# Substitutions in a nanobody against acyl carrier protein

Target, acyl carrier protein: MSDIADRVKNIVVEHLGVDADKVVEGASFIDDLGADSLDTVELVMAFEEEFGVEIPDDAAEKILTVKDAVSFLEESAS

Starting nanobody (both chains numbered sequentially): QVQLVESGGGLVQAGGSLRLSCAVSGRTEDIKRMGWFRQAPGKEREFVATILVYYDRILYADSVKGRFTISRDTAKNMVFLQMNSLKIEDTALYYCAVKLYGPYYEGPPGYGYYYWGQGTQVTVSS

Here is the predicted structure of the unmutated complex.
């Protein structure tokens, strides 16, 4: 598991209050992890802060799973 | 625990205004979000407005943007919802809600946890 994947997992656990073993790559924030729409907005802000990146609204709309978040952040890290 | 008491609901004509108040007490040092939700008869509870405390940002539902204003008085632990240009569609039970961060919170595991008030009825007549 990548360093980015570990950091994403930790943020998700903290913000959604879910068991770490449920935060698997394919997990949907809303359908699998119980996030509401406000949770997804705050998750994006937490990712921006943690990784020092900007996530445009149109990109944020496509971040629906843990894998989506990790993939975006791996591509954006520089 | 967090306790929430709403006030300010009532009957108002379309186009009118109301101001809702919410007194927040108890453990308030770990507040992540504070805001307002509403539920019309036969509908799901829906988001209206929230303050993201850490980020100092405000979010509104599209249906109320430009008409409603959320604010807070940090010294008094109060949150307010100024509702202008009210429409019949705004008729609902309005709930004050608070969500806490996990690190300072000892609660059940799983999904995020909101504390809810009892709600205050807003009825908009033609």
């Amino acid at each position: 598991m990548s360093d980015i994947a570990d950091r994403v997992k930790n943020i998700v656990v903290e913000h959604l209050g879910v068991d770490a073993d449920k935060v698997v790559e394919g997990a949907s924030f809303i359908d699998d992890l119980g996030a509401d729409s406000l949770d997804t907005v705050e998750l994006v802000m937490a990712f921006e802060e943690e990784f020092g990146v900007e996530i445009p609204d149109d990109a944020a709309e496509k971040i629906l799973t843990v894998k989506d978040a990790v993939s975006f952040l791996e591509e954006s890290a520089s | 625990q967090v306790q929430l008491v709403e006030s300010g609901g009532g009957l108002v004509q379309a186009g009118g205004s109301l101001r809702l108040s919410c007194a927040v007490s108890g453990r308030t040092e770990d507040i992540k979000r504070m805001g307002w939700f509403r539920q019309a008869p036969g509908k799901e509870r829906e988001f209206v407005a929230t303050i993201l405390v850490y980020y100092d940002r405000i979010l509104y539902a599209d249906s109320v943007k430009g008409r409603f204003t959320i604010s807070r008085d940090t010294a008094k632990n109060m949150v307010f919802l100024q509702m202008n240009s009210l429409k019949i569609e705004d008729t609902a039970l309005y709930y004050c809600a608070v969500k806490l961060y996990g690190p300072y919170y000892e609660g059940p595991p799983g999904y995020g946890y909101y504390y809810w008030g009892q709600g205050t009825q807003v009825t908009v007549s033609s």

All structures and outcomes described here were computed, and none was tested by experiment.

1. The first mutant combined R33F, Y54P and G110D. R33, in CDR1, had touched target L38 and formed salt bridges with target D39 and E42. Y54, in CDR2, had hydrogen-bonded to target E49, while G110, in CDR3, had no stable contact. The predicted effect was roughly neutral, and the starting design remained the current lead. F33 lay against the same target residues without the salt bridges, and neither P54 nor D110 engaged the target. New contacts from binder Y55 to target E42 and binder Y101 to target H15 may have offset the losses.

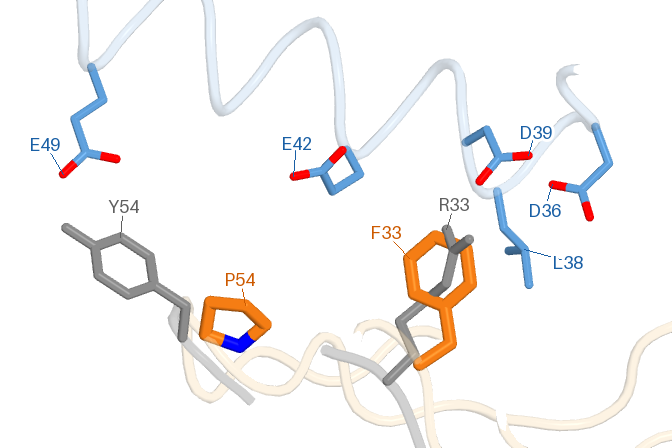
R33F and Y54P near target L38, D39, E42 and E49, with old side chains in gray, new ones in orange and target residues in blue. These views use one predicted model apiece and draw its polar contacts as dashes; only those that persist from model to model count as bonds in the text.

2. Next came L52I, Y55E and Y111R. In CDR2, L52 had rested against target E42 and M45, and Y55 had touched M45 and hydrogen-bonded to the backbone of target A46. Y111, in CDR3, had made no lasting contact. Together they had a negative predicted effect, and the mutant could not be placed reliably on the target. A glutamate facing an acidic helix was a plausible liability, although its contribution was not isolated.

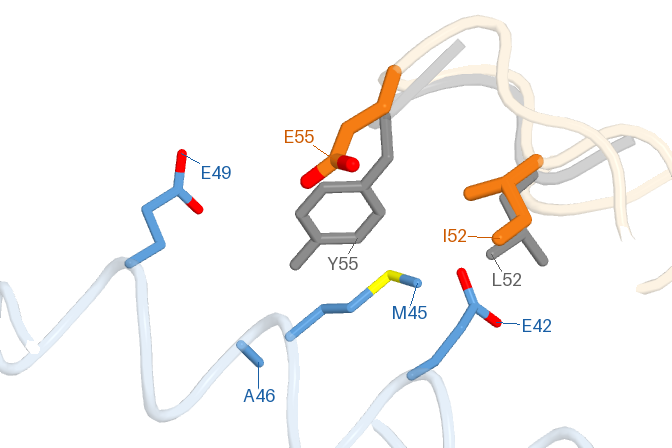
Y55E and L52I, overlaid on the lead's pose, beside target E42, M45, A46 and E49.

3. Y54F, R57Y and Y101K were introduced together. Y54 had hydrogen-bonded to target E49, R57 in CDR2 had lain against target M45, and Y101 in CDR3 had grazed target H15. The predicted effect was negative, with no dependable binding geometry. The mutant lacked the hydroxyl at 54 and had traded an arginine near acidic residues for a neutral ring, but no single cause could be assigned.

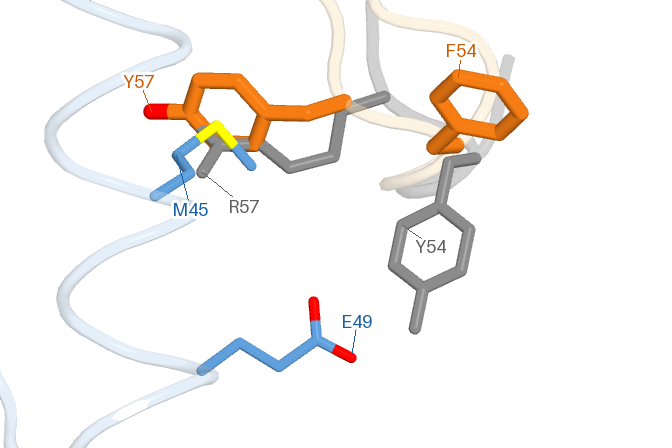
Y54F and R57Y with target M45 and E49.

4. P109I replaced a CDR3 proline that had no persistent contact with the target. The substitution was negative in its predicted effect and left the position of the nanobody uncertain. Contacts offered no explanation. Proline restricts the backbone, so it may have helped to shape the long loop.

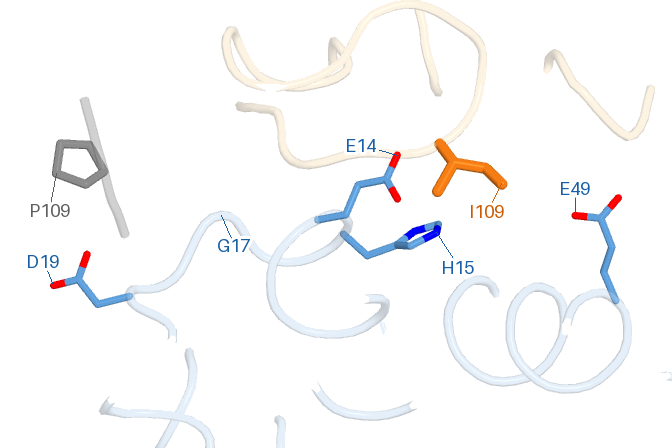
P109I, superimposed on the lead's pose, with target E14, H15, G17, D19 and E49.

5. R33K shortened the CDR1 side chain that had paired with target D39 and E42, touched target L38 and hydrogen-bonded to its backbone. A strongly negative effect was predicted, and no reliable complex emerged. Lysine retained the charge, whereas the phenylalanine tolerated in mutant 1 had not. Charge alone therefore seemed a poor guide to this position, and the reason for so large a penalty remained unclear.

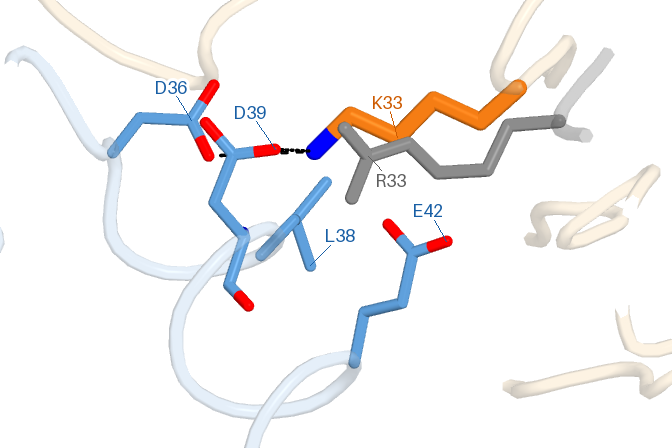
R33K among target D36, L38, D39 and E42.

6. G110Y put a large ring at a CDR3 position that had not engaged the target. Here the predicted effect was negative, and the model did not settle on a trustworthy arrangement. No lost contact accounted for this. Since aspartate had been accepted here in mutant 1, the bulk of tyrosine was a likelier cause than the loss of glycine itself.

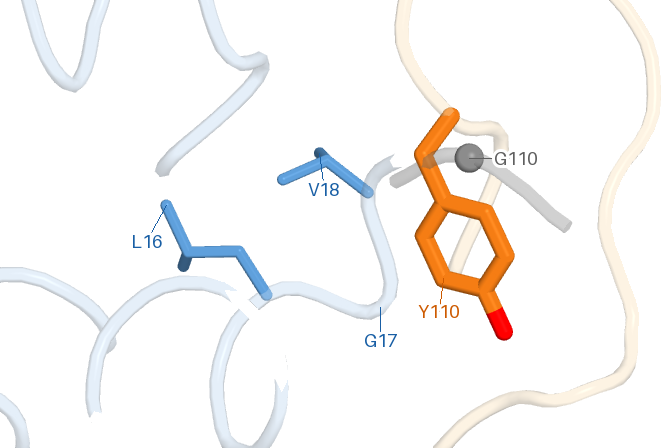
G110Y with target L16, G17 and V18.

7. L52F enlarged the CDR2 residue that had rested against target E42 and M45. The predicted effect was positive, and this mutant became the current lead. F52 kept both contacts and also reached target V41. Nearby, binder Y55 gained packing against target E42 and A46, and binder R57 formed a salt bridge with target E48, while binder R33 lost its packing against E42 but kept the ion pair. The broad ring probably covered the nonpolar patch of V41 and M45 more fully than leucine had, helping its CDR2 neighbors to settle against the helix.

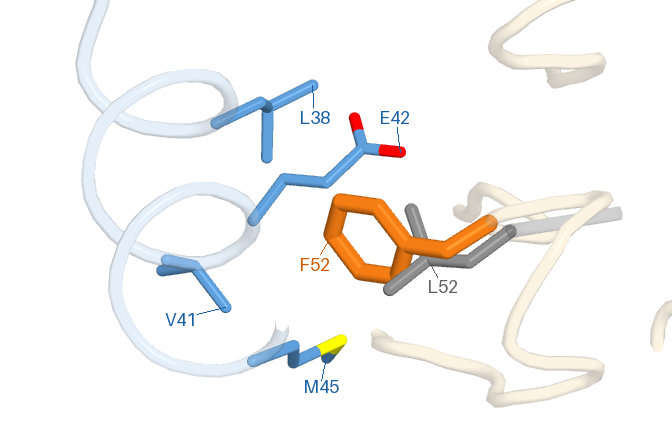
L52F beside target L38, V41, E42 and M45.

8. Y54K, Y55F and Y104P were added to the L52F lead. Y54 had hydrogen-bonded to target E49, Y55 had spread across target H15, E42, M45, A46 and E49, and Y104 in CDR3 had no regular contact. For this combination the predicted effect was positive, and it became the current lead with all three substitutions carried forward. F55 preserved the packing of the tyrosine. K54 only brushed target E14, H15 and E49, and P104 lightly touched target G17. A positive charge near glutamates, a less polar ring or a stiffer CDR3 could each have helped, but their shares could not be separated.

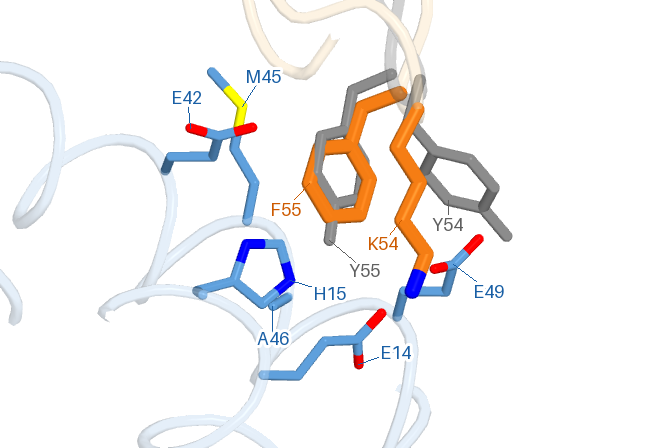
Y55F and Y54K with target E14, H15, E42, M45, A46 and E49.

9. This mutant carried F52S, Y101F and Y113L. F52 had covered target V41, E42 and M45. In CDR3, Y101 had leaned on target H15, and Y113 had skimmed target G34. The predicted effect was strongly negative. The nanobody shifted: S52 made only faint contact with E42, F101 moved to target L16 and G17, and L113 had no stable partner. Binder K32 also lost its salt bridge with E42. Removal of the ring at 52 was the likeliest cause, given mutant 7, though the other substitutions may have contributed.

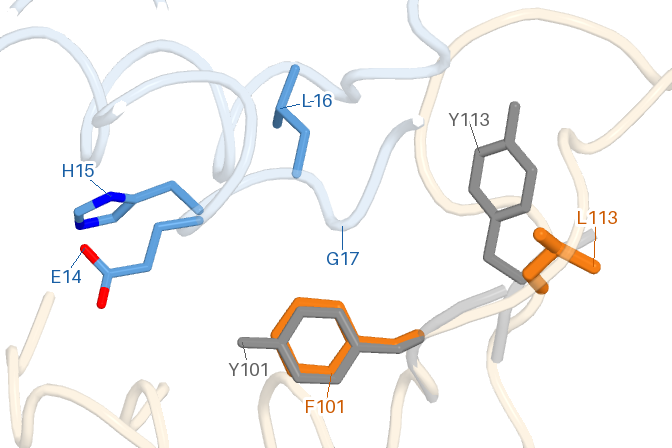
Y101F and Y113L near target E14, H15, L16 and G17, with the earlier binder superimposed on the mutant's pose.

10. Y101P removed the CDR3 ring that had lain against target H15. On its own, it had a negative predicted effect. P101 made no sustained contact, binder K32 lost its packing against H15, and the salt bridge between binder K99 and target D39 disappeared. Proline probably both gave up useful surface and distorted the neighboring stretch of the loop.

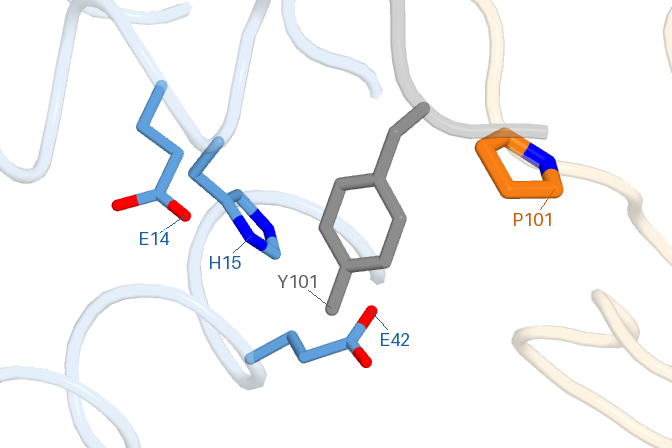
Y101P with target E14, H15 and E42.

11. K99R exchanged one basic residue for another at the CDR3 position paired with target D39. The predicted effect was essentially neutral, and the current lead was retained. R99 formed the same salt bridge, although binder K32 no longer lay against target H15. Either cation apparently sufficed for this aspartate.

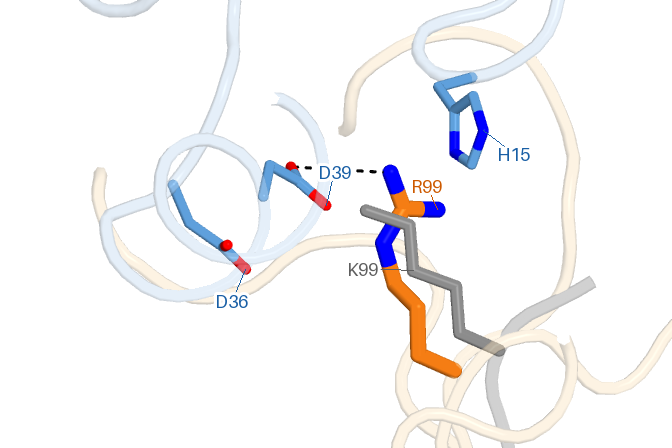
K99R near target H15, D36 and D39.

12. R33V placed a small nonpolar residue in CDR1, where the arginine of the current lead had touched target L38 and paired with target D36, D39 and E42. The predicted effect proved about neutral, so the lead stood. V33 merely grazed L38, and binder K32 lost its salt bridge with E42. However, binder K99 gained one with D36, binder F52 reached L38, and binder K54 met target H15. These adjustments may have compensated. As in mutant 1, the salt bridges of R33 appeared dispensable.

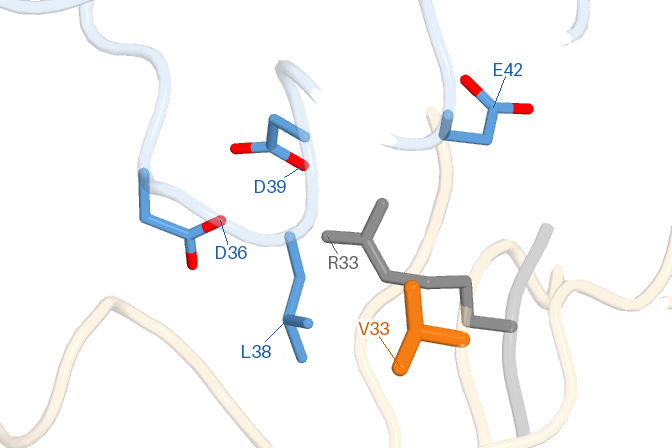
R33V with target D36, L38, D39 and E42.

13. R57Y, K99R and Y114F were made together. R57 had touched target M45 and paired with target E48, K99 had paired with target D39, and Y114 in CDR3 had lightly contacted target D36 and L38. Their joint predicted effect was negative. Y57 still met M45 but could not form the salt bridge, R99 kept its partner, and F114 had no stable contact. Binder F55 also lost target H15. Because K99R alone had been neutral, suspicion fell on the lost charge at 57 or the lost hydroxyl at 114.

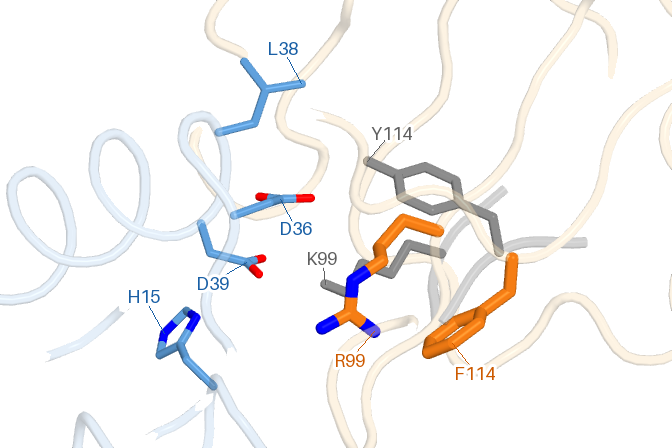
K99R and Y114F near target H15, D36, L38 and D39.

14. The next mutant combined K32H, F55R and R57I. K32, in CDR1, had lain against target H15, hydrogen-bonded to its backbone and formed a salt bridge with target E42. F55 had spanned target H15, E42, M45, A46 and E49, and R57 had engaged target M45 and E48. The prediction was for a large negative effect, with no credible placement of the nanobody. Two cations that had paired with glutamates and a broadly packed ring had been replaced at once, and any of these changes could have mattered.

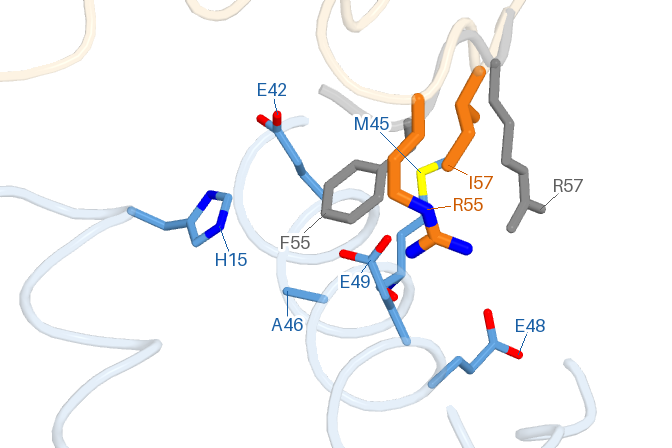
F55R and R57I, overlaid on the lead's pose, with target H15, E42, M45, A46, E48 and E49.

15. F55W enlarged the CDR2 ring that had lain across target H15, E42, M45, A46 and E49. This substitution had a negative predicted effect. W55 kept these contacts except for E49, and binder F52 gained target L38, but binder R57 lost its salt bridge with target E48. The indole was probably too large to occupy the site without displacing its neighbors.

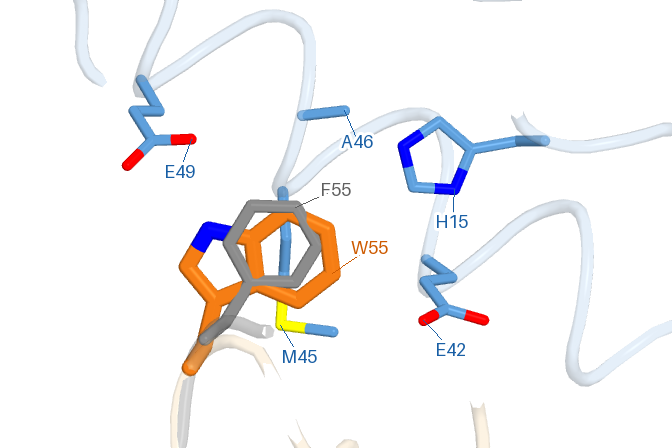
F55W against target H15, E42, M45, A46 and E49.

16. K32R lengthened the CDR1 residue that had engaged target H15 and paired with target E42. Its predicted effect was negative. R32 preserved those interactions and added a salt bridge with target D39, and binder Y105 reached target V18, but binder Y101 lost contact with H15. The wider guanidinium group may have crowded the tyrosine away from the histidine. An additional ion pair had not made a better design.

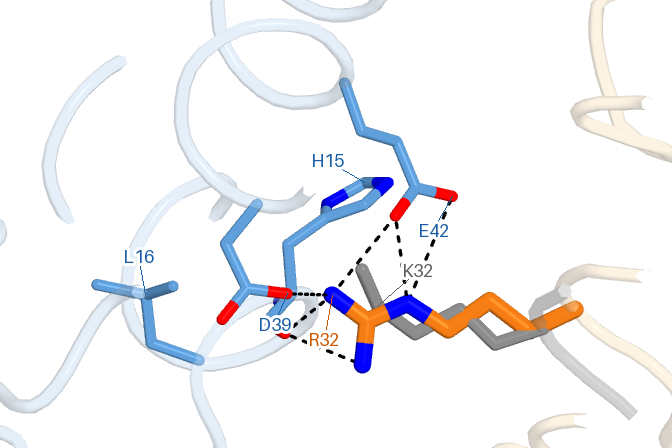
K32R with target H15, L16, D39 and E42.

17. Y114G deleted a CDR3 side chain that had only skimmed target D36 and L38. A negative effect was predicted. G114 had no lasting contact, and binder Y113 now lay against L38. The loss of such light contacts explained little. The tyrosine may instead have supported the base of CDR3, where glycine would allow more motion.

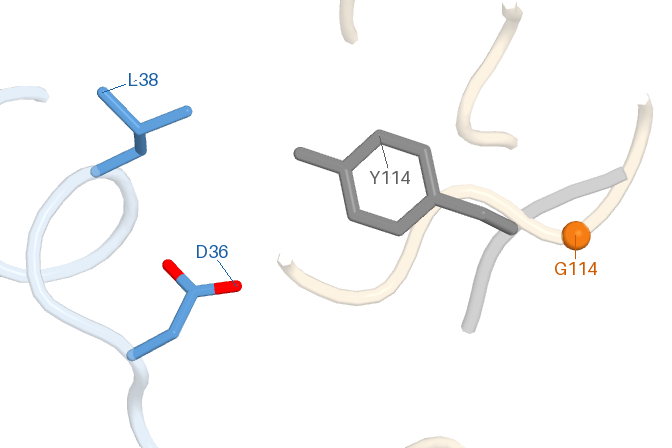
Y114G beside target D36 and L38.

18. F55N substituted a small amide for the CDR2 ring covering target H15, E42, M45, A46 and E49. The effect was predicted to be negative. N55 hydrogen-bonded to E49 but gave up the broad packing, and binder T50 lost target L38. New polar links from binder K99 and Y114 to target D36 did not make up the difference. Taken with F55W, this suggested that the site suited a nonpolar ring of intermediate size.

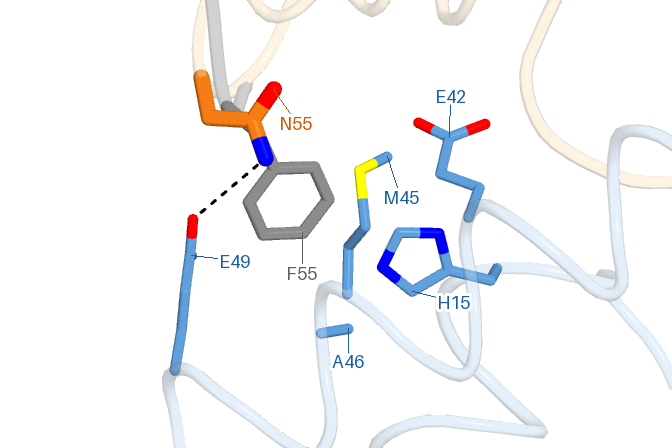
F55N with target H15, E42, M45, A46 and E49.

19. K32N shortened and neutralized the CDR1 residue that had reached the backbone of target H15 and paired with target E42. The predicted effect was negative. N32 hydrogen-bonded to E42 but lost both the salt bridge and H15, and binder T50 again parted from target L38. Lysine seemed to fit best, since asparagine lacked its reach and charge and arginine was bulkier.

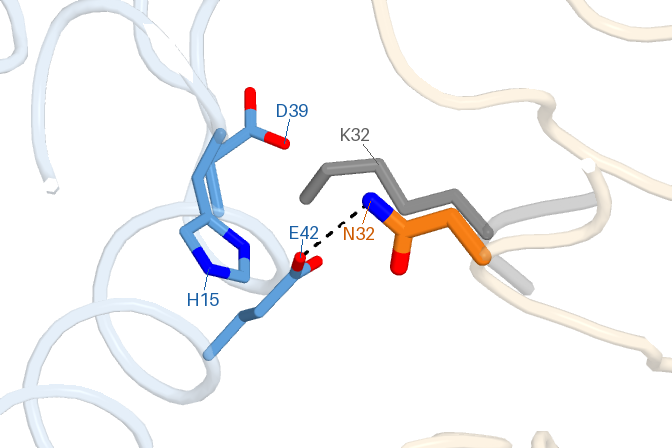
K32N near target H15, D39 and E42.

The best design overall was mutant 8, which carried L52F, Y54K, Y55F and Y104P. Its predicted advantage over the starting nanobody was large, although confidence in the modelled interface was only moderate.

Final nanobody: QVQLVESGGGLVQAGGSLRLSCAVSGRTEDIKRMGWFRQAPGKEREFVATIFVKFDRILYADSVKGRFTISRDTAKNMVFLQMNSLKIEDTALYYCAVKLYGPPYEGPPGYGYYYWGQGTQVTVSS

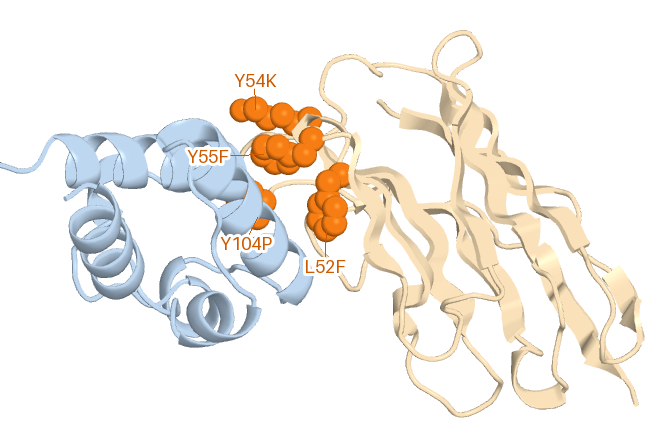
The whole final complex, with the target in pale blue, the binder in pale orange and the side chains that differ from the start as orange spheres.

Against this target, the predictions favored aromatic packing on a helical face, flanked by cations for the surrounding acidic residues. Binder position 52 was best served by phenylalanine over target V41, E42 and M45, the only gain traced to a single substitution. Position 55 suited a single aromatic ring extending from target H15 to E49, with both tryptophan and asparagine disfavored. Binder Y101 added contact with H15, while framework F47 and CDR2 T50 lay against target L38.

Among the charged positions, the predictions favored lysine at binder 32 for target H15 and E42, and either lysine or arginine at 99 for target D39. Arginine at 57, facing target E48, appeared worth keeping, although it was only ever replaced alongside other residues. Position 33 accepted valine, and phenylalanine in a combined mutant, but not lysine. The predictions argued against small polar residues at the aromatic positions and against assuming that a charge-preserving substitution was safe. They also disfavored P109I, G110Y and Y114G, at CDR3 positions that appeared to matter despite having little or no contact with the target.